Refining a minibinder against the organic hydroperoxide resistance transcriptional regulator

The target was the organic hydroperoxide resistance transcriptional regulator, a bacterial protein that controls genes for peroxide defense. The site spanned several helices and the loops between them, mixing hydrophobic patches with polar and charged side chains.

Target sequence: MSKSKPTETSLPHLSDFMCFAVYSANLAYGRAYKSILEELGVTYTQWIAIVALWEEDNVSVKRLGEKLFLESNTLTPILKKLEELGYLRRQRDPADERQVIVSLTEEGKQLRKKGAQRDLIAATGLDAEEFDRTQKTVAKMRDSLLKHANGD

Starting binder, 65 residues forming two helices: SLKEMLKAMIRAVYADKIADLIAERRRIEGDRSLSDKERASKIESLDLDLAAYRNFSEVWNRKLN

Predicted complex (target, then binder):
Amino acid sequence: MSKSKPTETSLPHLSDFMCFAVYSANLAYGRAYKSILEELGVTYTQWIAIVALWEEDNVSVKRLGEKLFLESNTLTPILKKLEELGYLRRQRDPADERQVIVSLTEEGKQLRKKGAQRDLIAATGLDAEEFDRTQKTVAKMRDSLLKHANGD
Amino acid sequence: SLKEMLKAMIRAVYADKIADLIAERRRIEGDRSLSDKERASKIESLDLDLAAYRNFSEVWNRKLN
Repeated sequence: MSKSKPTETSLPHLSDFMCFAVYSANLAYGRAYKSILEELGVTYTQWIAIVALWEEDNVSVKRLGEKLFLESNTLTPILKKLEELGYLRRQRDPADERQVIVSLTEEGKQLRKKGAQRDLIAATGLDAEEFDRTQKTVAKMRDSLLKHANGD
Repeated sequence: SLKEMLKAMIRAVYADKIADLIAERRRIEGDRSLSDKERASKIESLDLDLAAYRNFSEVWNRKLN
């Protein structure tokens, strides 16, 4: 199974590599989001925690960590800071004192909505359908590559 | 190998993000327009993100082992 093999003078340029395209797009996206996050007054990790809670409120720290790919001991200080900032509340589960339940305050919900108004879809140069299709294609590629890397 | 290439790319992505956070931390340390309380709060948030980015990198490395 082959694409044609390049000659030495026609070897693929860096711009032809999918891995570099994904890497450089991620850097460009990060720069575009930096000013938005500064306006919102939160860091990236604080932001994705708020987004995850907006999608599924009233969840345990463990559940939230699973969604964010963070261990609970790394996530807990981030949540304490967000509580100090007024965006969420942490409460022990009365049915299981080993669990802490996290929920958005009204201020946290408003921050999520303010950030949503700053969507960068137009900045990508893609229309809404193309944006959605591209996101799904990138996610599929990521999952397939992870399976191949692990021998699946 | 594909596994080693993916590990290298993940490390490069997180190294760049960590370097950006370190640079932002230095900028905030020198920002005299912030009160001492505001500066300390922003630095704490950045330090928490630095720890989180290192944890992301460890989690991704385990997914490729």

All structures and effects on binding were computed, and none was tested experimentally. Each variant was built on the best design so far, called the current lead, and edits always refer to the binder.

The first variant combined D16A and F56W. Asp16 had hydrogen-bonded to target Tyr23 and touched Leu27, while Phe56 lay against target Phe69 and Leu70. The pair was predicted to outperform the start and became the current lead. Ala16 made no steady contact, but Trp56 additionally reached target Tyr44, Thr45 and Ile48 and hydrogen-bonded to the backbone of Leu68 and Phe69. Its larger ring and NH donor probably suited this pocket, although the edits were not separated.

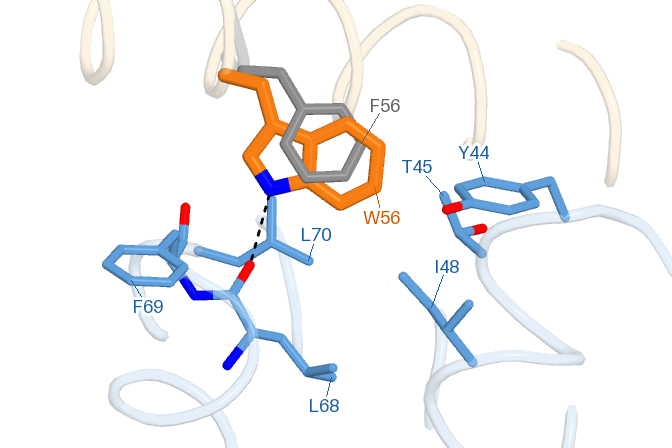
F56W beside target Tyr44, Thr45, Ile48, Leu68, Phe69 and Leu70, with the old side chain gray, the new one orange and target residues blue. In every panel, a dashed line is a polar contact in that particular model; only those that persist from model to model count as bonds in the text.

Next came L2I, K17H and I43L. Leu2 had touched target His148, Lys17 had hydrogen-bonded to target Asn26, and Ile43 had no steady partner. These edits were predicted to leave binding about as it was and were not kept. His17 retained the bond and added target Leu27, while Ile2 lost its contact, so gains and losses may have canceled.

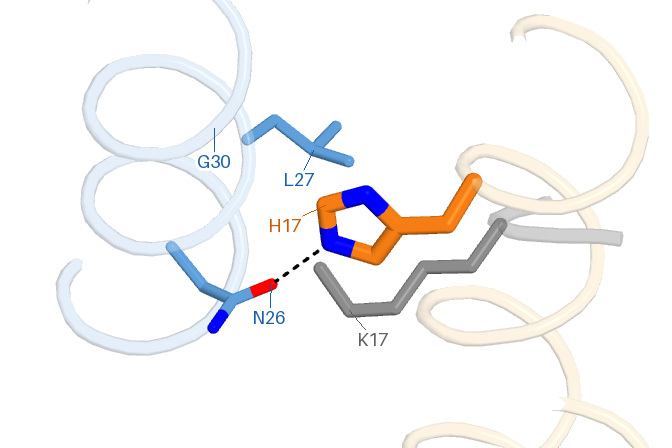
K17H near target Asn26, Leu27 and Gly30.

L2I was then joined by I18K and V59I. Leu2 had rested on target His148, Ile18 had no steady contact, and Val59 only grazed target Phe69. Predicted binding improved, making this the current lead. Ile2 held His148, Lys18 stayed unengaged, and Ile59 met target Leu70 and Glu71, while binder Asn55 gained hydrogen bonds to Glu71 and Thr74. A snugger fit along that loop may have helped.

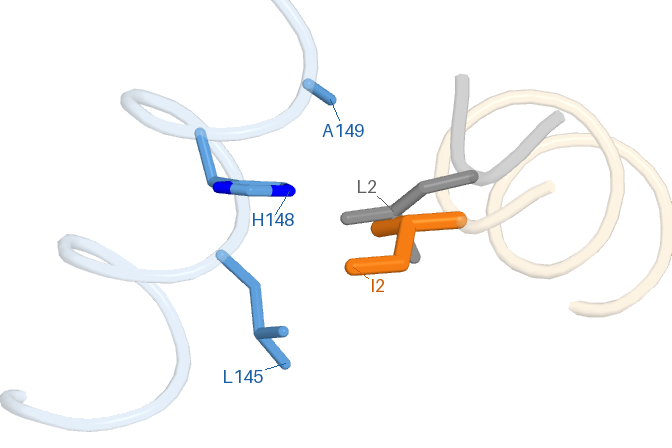
L2I near target Leu145, His148 and Ala149.

K3S, A16D and L48H changed residues that had touched target Ala149, Leu27 and the Pro77, Ile78 and Lys81 patch, respectively. The set was predicted to fall far below the current lead. No reliable bound arrangement emerged; a polar histidine on a largely nonpolar patch was one possible cause.

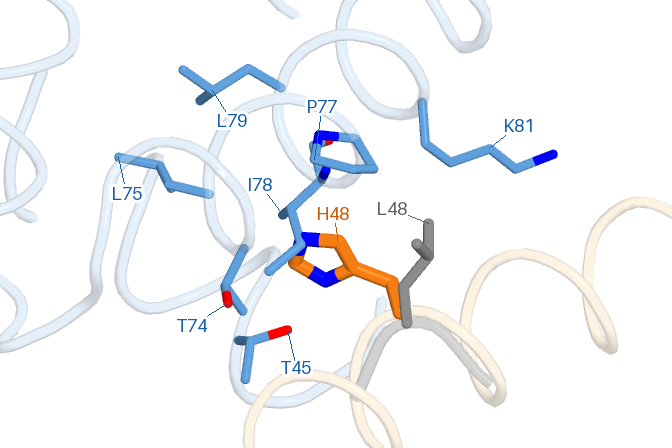
L48H overlaid on the earlier pose, around target Thr45, Thr74, Pro77, Ile78 and Lys81.

Another variant paired D49P with A51S. Asp49 had hydrogen-bonded to target Thr43 and Thr45 and the backbone of Tyr44 and Thr45, while Ala51 brushed target Thr74. The edits were predicted to weaken binding greatly. The binder's placement became uncertain, plausibly because proline could not replace those bonds and tends to disrupt helices.

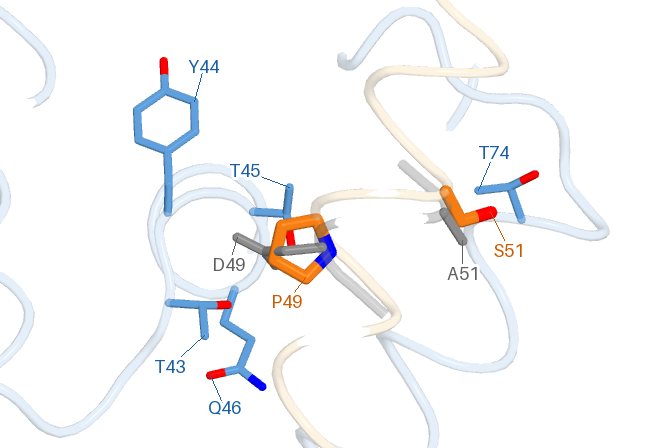
D49P and A51S overlaid on the earlier pose, near target Thr43, Tyr44, Thr45, Gln46 and Thr74.

A16D and W56F restored two starting residues, replacing the alanine beside target Leu27 and the tryptophan in the pocket. Predicted binding worsened sharply. Asp16 touched Leu27, but Phe56 reached only target Phe69 and made no backbone bonds, again suggesting that the pocket preferred tryptophan.

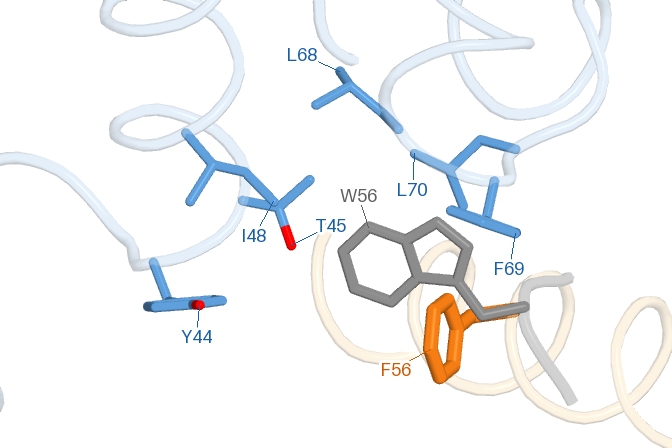
W56F beside target Tyr44, Thr45, Ile48, Leu68, Phe69 and Leu70.

E24Y and N61M followed. Glu24 had formed a salt bridge with target Lys34 but sat near the like-charged Glu38; Asn61 had no steady partner. This pair outperformed the current lead in the predictions and replaced it. Tyr24 lay against Glu38, and Met61 made no lasting contact. Relief from charge repulsion may have outweighed the lost salt bridge.

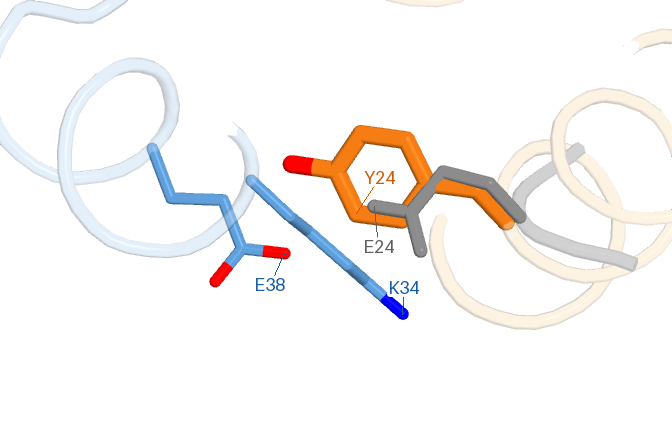
E24Y near target Lys34 and Glu38.

S45K, R62P and K63R came together. Ser45 had hydrogen-bonded to target Gln46, Arg62 had a salt bridge with target Glu71, and Lys63 touched target Leu146 and bonded through its backbone to Asn150. The edits were expected to weaken binding severely. No dependable complex was modeled. Proline may have distorted the helix, and Lys45 may have clashed with the positive charge of target Lys81.

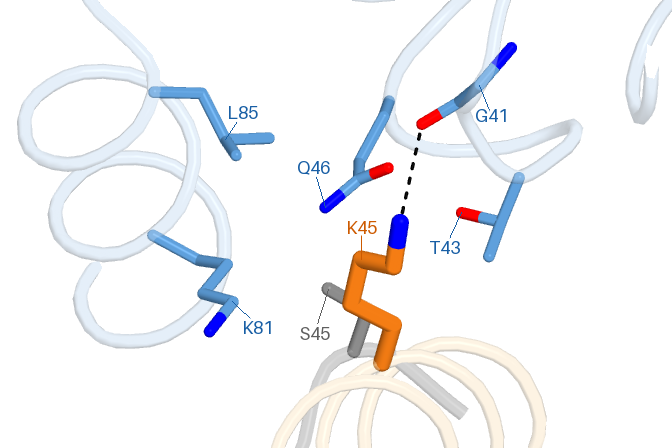
S45K near target Gly41, Thr43, Gln46, Lys81 and Leu85.

V13Y and L48M altered the valine against target Tyr23 and the leucine against target Pro77, Ile78 and Lys81. Computed binding worsened. Met48 kept the same partners, whereas Tyr13 traded Tyr23 for a hydrogen bond to target Asn26, and binder Glu44 stopped packing against Lys81. The new bond apparently did not repay the lost packing.

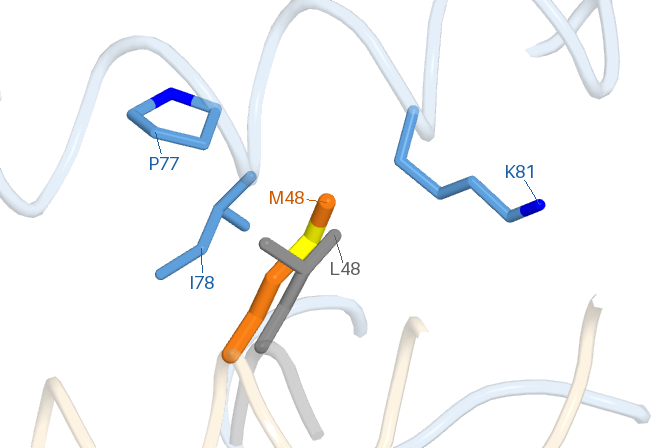
L48M against target Pro77, Ile78 and Lys81.

K3N and W56I replaced the lysine on target Ala149 and the pocket tryptophan. The pair was predicted to underperform the current lead by a wide margin. Asn3 kept its contact, but Ile56 touched only target Leu70, and binder Leu6 and Leu64 left target Leu145 and Leu146. An underfilled pocket may have loosened the wider interface.

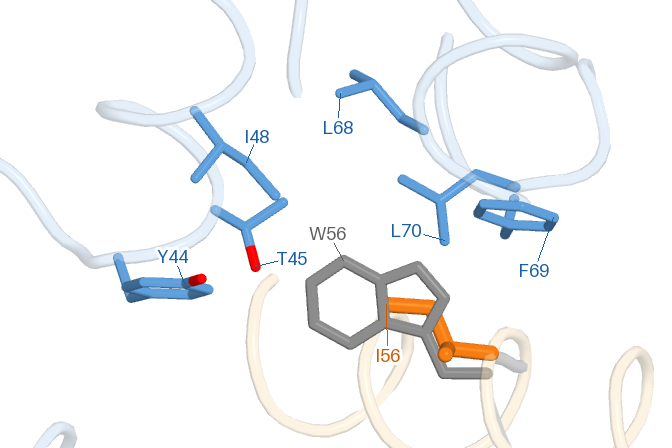
W56I beside target Tyr44, Thr45, Ile48, Leu68, Phe69 and Leu70.

Y24R and W56V changed the tyrosine on target Glu38 and the same tryptophan. They were predicted to weaken binding greatly. Arg24 merely skimmed target Lys34, binder Arg27 lost its salt bridge to Glu38, and Val56 reached only target Leu70. Both crowded positive charges and a small pocket residue could have contributed.

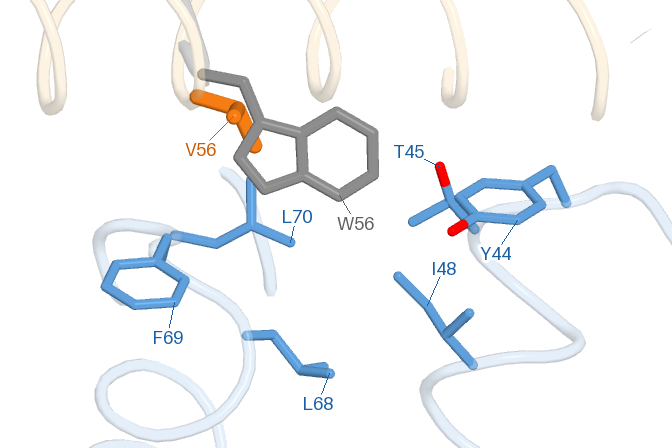
W56V beside target Tyr44, Thr45, Ile48, Leu68, Phe69 and Leu70.

R27F and A52N were tried next. Arg27 had paired with target Glu38 despite nearby Lys34, and Ala52 nestled against target Thr45 and Leu70. Modeled binding worsened steeply. The binder had no trustworthy placement, perhaps because a salt bridge was removed while a larger, polar group entered a tight space.

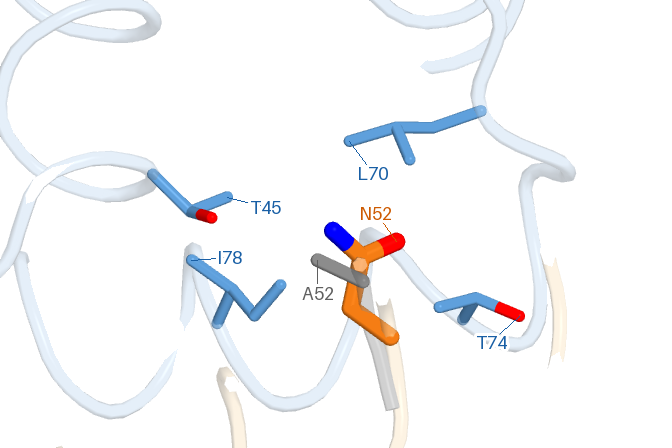
A52N near target Thr45, Leu70, Thr74 and Ile78.

Y24F and L64E edited residues resting on target Glu38 and Leu146, respectively. The set was predicted to trail the current lead badly. Phe24 touched both target Lys34 and Glu38, but Glu64 had no steady contact, and several other contacts faded. A charge probably suited the hydrophobic Leu146 surface poorly.

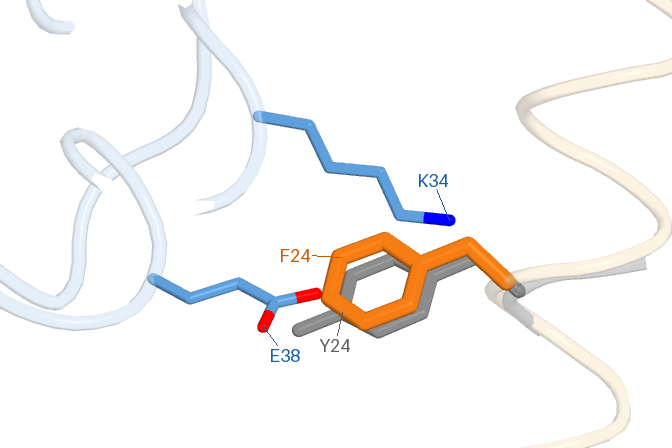
Y24F near target Lys34 and Glu38.

E44W, A52N and W56I changed the glutamate salt-bridged to target Lys81, the alanine against target Thr45 and Leu70, and the pocket tryptophan. They were expected to weaken binding drastically. With no credible bound structure and all three changed at once, the cause could not be assigned.

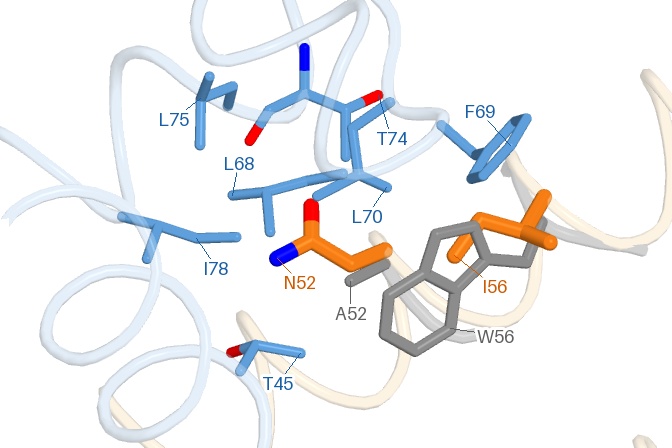
W56I and A52N overlaid on the earlier pose, around target Thr45, Leu68, Phe69, Leu70, Thr74 and Ile78.

A16N and L64Q replaced an alanine lightly touching target Leu27 and the leucine on target Leu146. Predicted binding worsened. Asn16 met Leu27, but Gln64 only brushed target Leu146, Ala149 and Asn150, and binder Lys63 also left Leu146. Even a neutral polar residue seemed a poor substitute for Leu64.

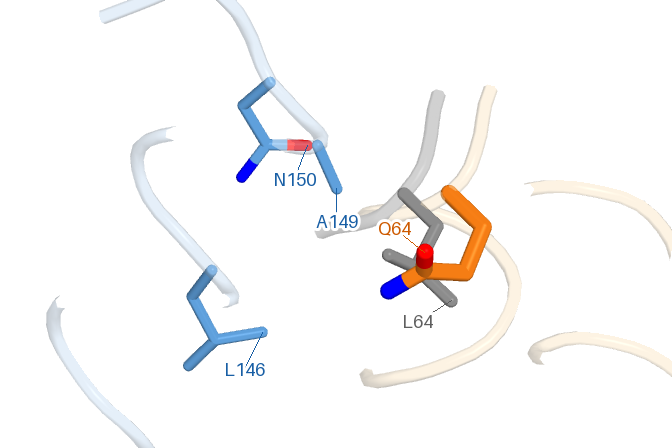
L64Q near target Leu146, Ala149 and Asn150.

W56L and W60I exchanged the pocket tryptophan and a second one that lay against target Phe69, Arg142 and Leu146. The pair was predicted to fall well short of the current lead. Leu56 retained only Phe69, and Ile60 had no steady partner. The smaller side chains probably could not span these surfaces.

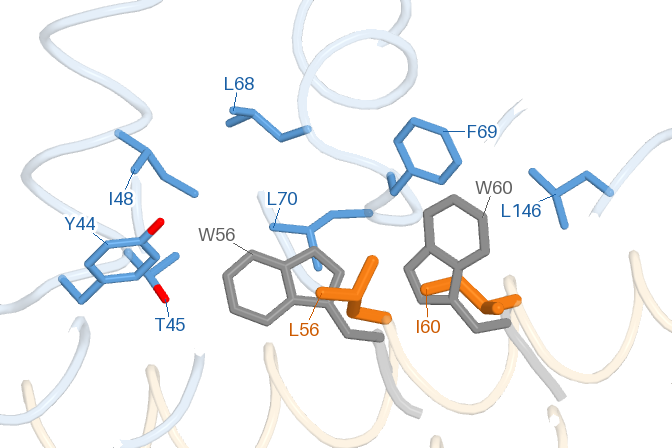
W56L and W60I near target Tyr44, Thr45, Ile48, Leu68, Phe69, Leu70 and Leu146.

K3T, K17R and A52L followed. Lys3 had touched target Ala149, Lys17 grazed target Asn26, Leu27 and Gly30, and Ala52 sat against target Thr45 and Leu70. The edits were predicted to weaken binding greatly. Thr3 lost contact, Arg17 hydrogen-bonded to Asn26, and Leu52 added target Thr74 and Ile78. However, binder Asn55 lost Leu70 and its bond to the Glu71 backbone, suggesting that extra bulk displaced a neighbor.

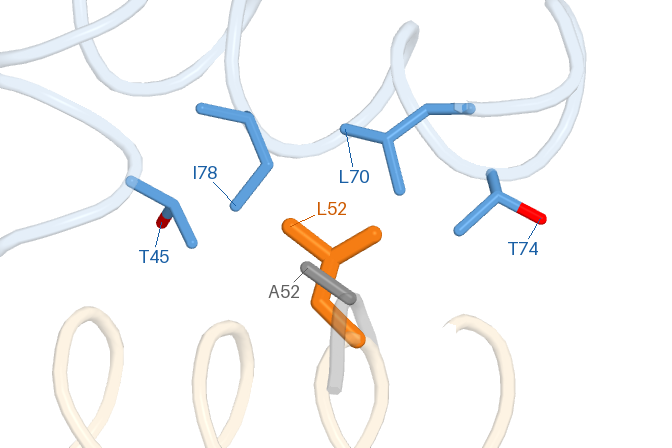
A52L near target Thr45, Leu70, Thr74 and Ile78.

S45I and K63G replaced the serine bonded to target Gln46 and the lysine that touched target Leu146 and bonded to Asn150. Computed binding worsened sharply. Ile45 met target Thr43 and Lys81 but lost the hydrogen bond, and binder Asp49 lost its bond to the target Tyr44 backbone. Gly63 kept only the Asn150 bond. A disturbed polar network and a more flexible helix end were both plausible causes.

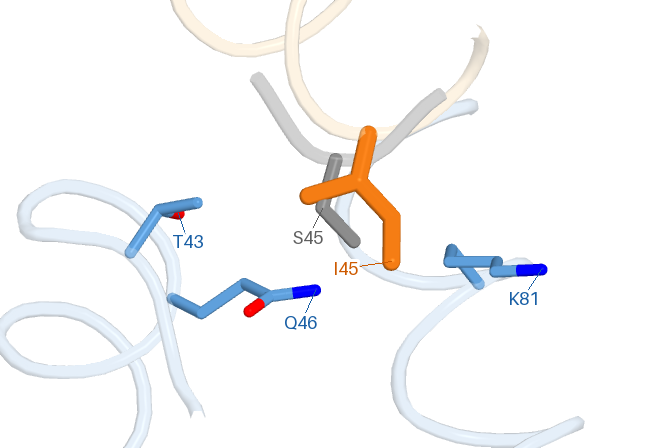
S45I near target Thr43, Gln46 and Lys81.

The best design was therefore the seventh variant, carrying L2I, D16A, I18K, E24Y, F56W, V59I and N61M. It was predicted to bind far better than the start, with a confidently modeled interface.

Final binder: SIKEMLKAMIRAVYAAKKADLIAYRRRIEGDRSLSDKERASKIESLDLDLAAYRNWSEIWMRKLN

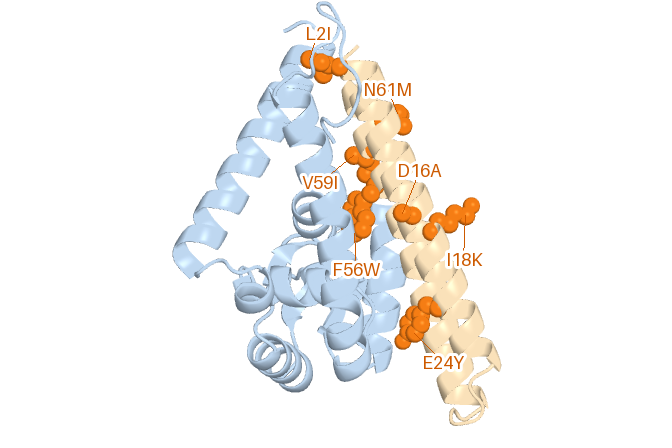
The final complex, with the target pale blue, the binder pale orange and side chains that differ from the start as orange spheres.

Because edits always came in groups, preferences at single positions remained inferences. The predictions most consistently favored tryptophan at binder position 56, filling the pocket around target Tyr44, Ile48, Phe69 and Leu70 and bonding to the loop backbone. They also favored hydrophobic support from binder Leu48 on target Pro77 and Ile78, Val13 on Tyr23, Ile59 on Leu70, and Trp60 and Leu64 on Leu146, along with small alanines at binder positions 16 and 52.

Around this core, the predictions favored hydrogen bonds from binder Ser45, Asp49 and Asn55, a neutral Tyr24 beside target Glu38, and salt bridges from binder Arg27, Glu44 and Arg62 to target Glu38, Lys81 and Glu71, respectively. They disfavored shrinking the tryptophans, enlarging positions 45 or 52, placing polar groups at 16, 48 or 64, and putting proline or glycine into the second helix.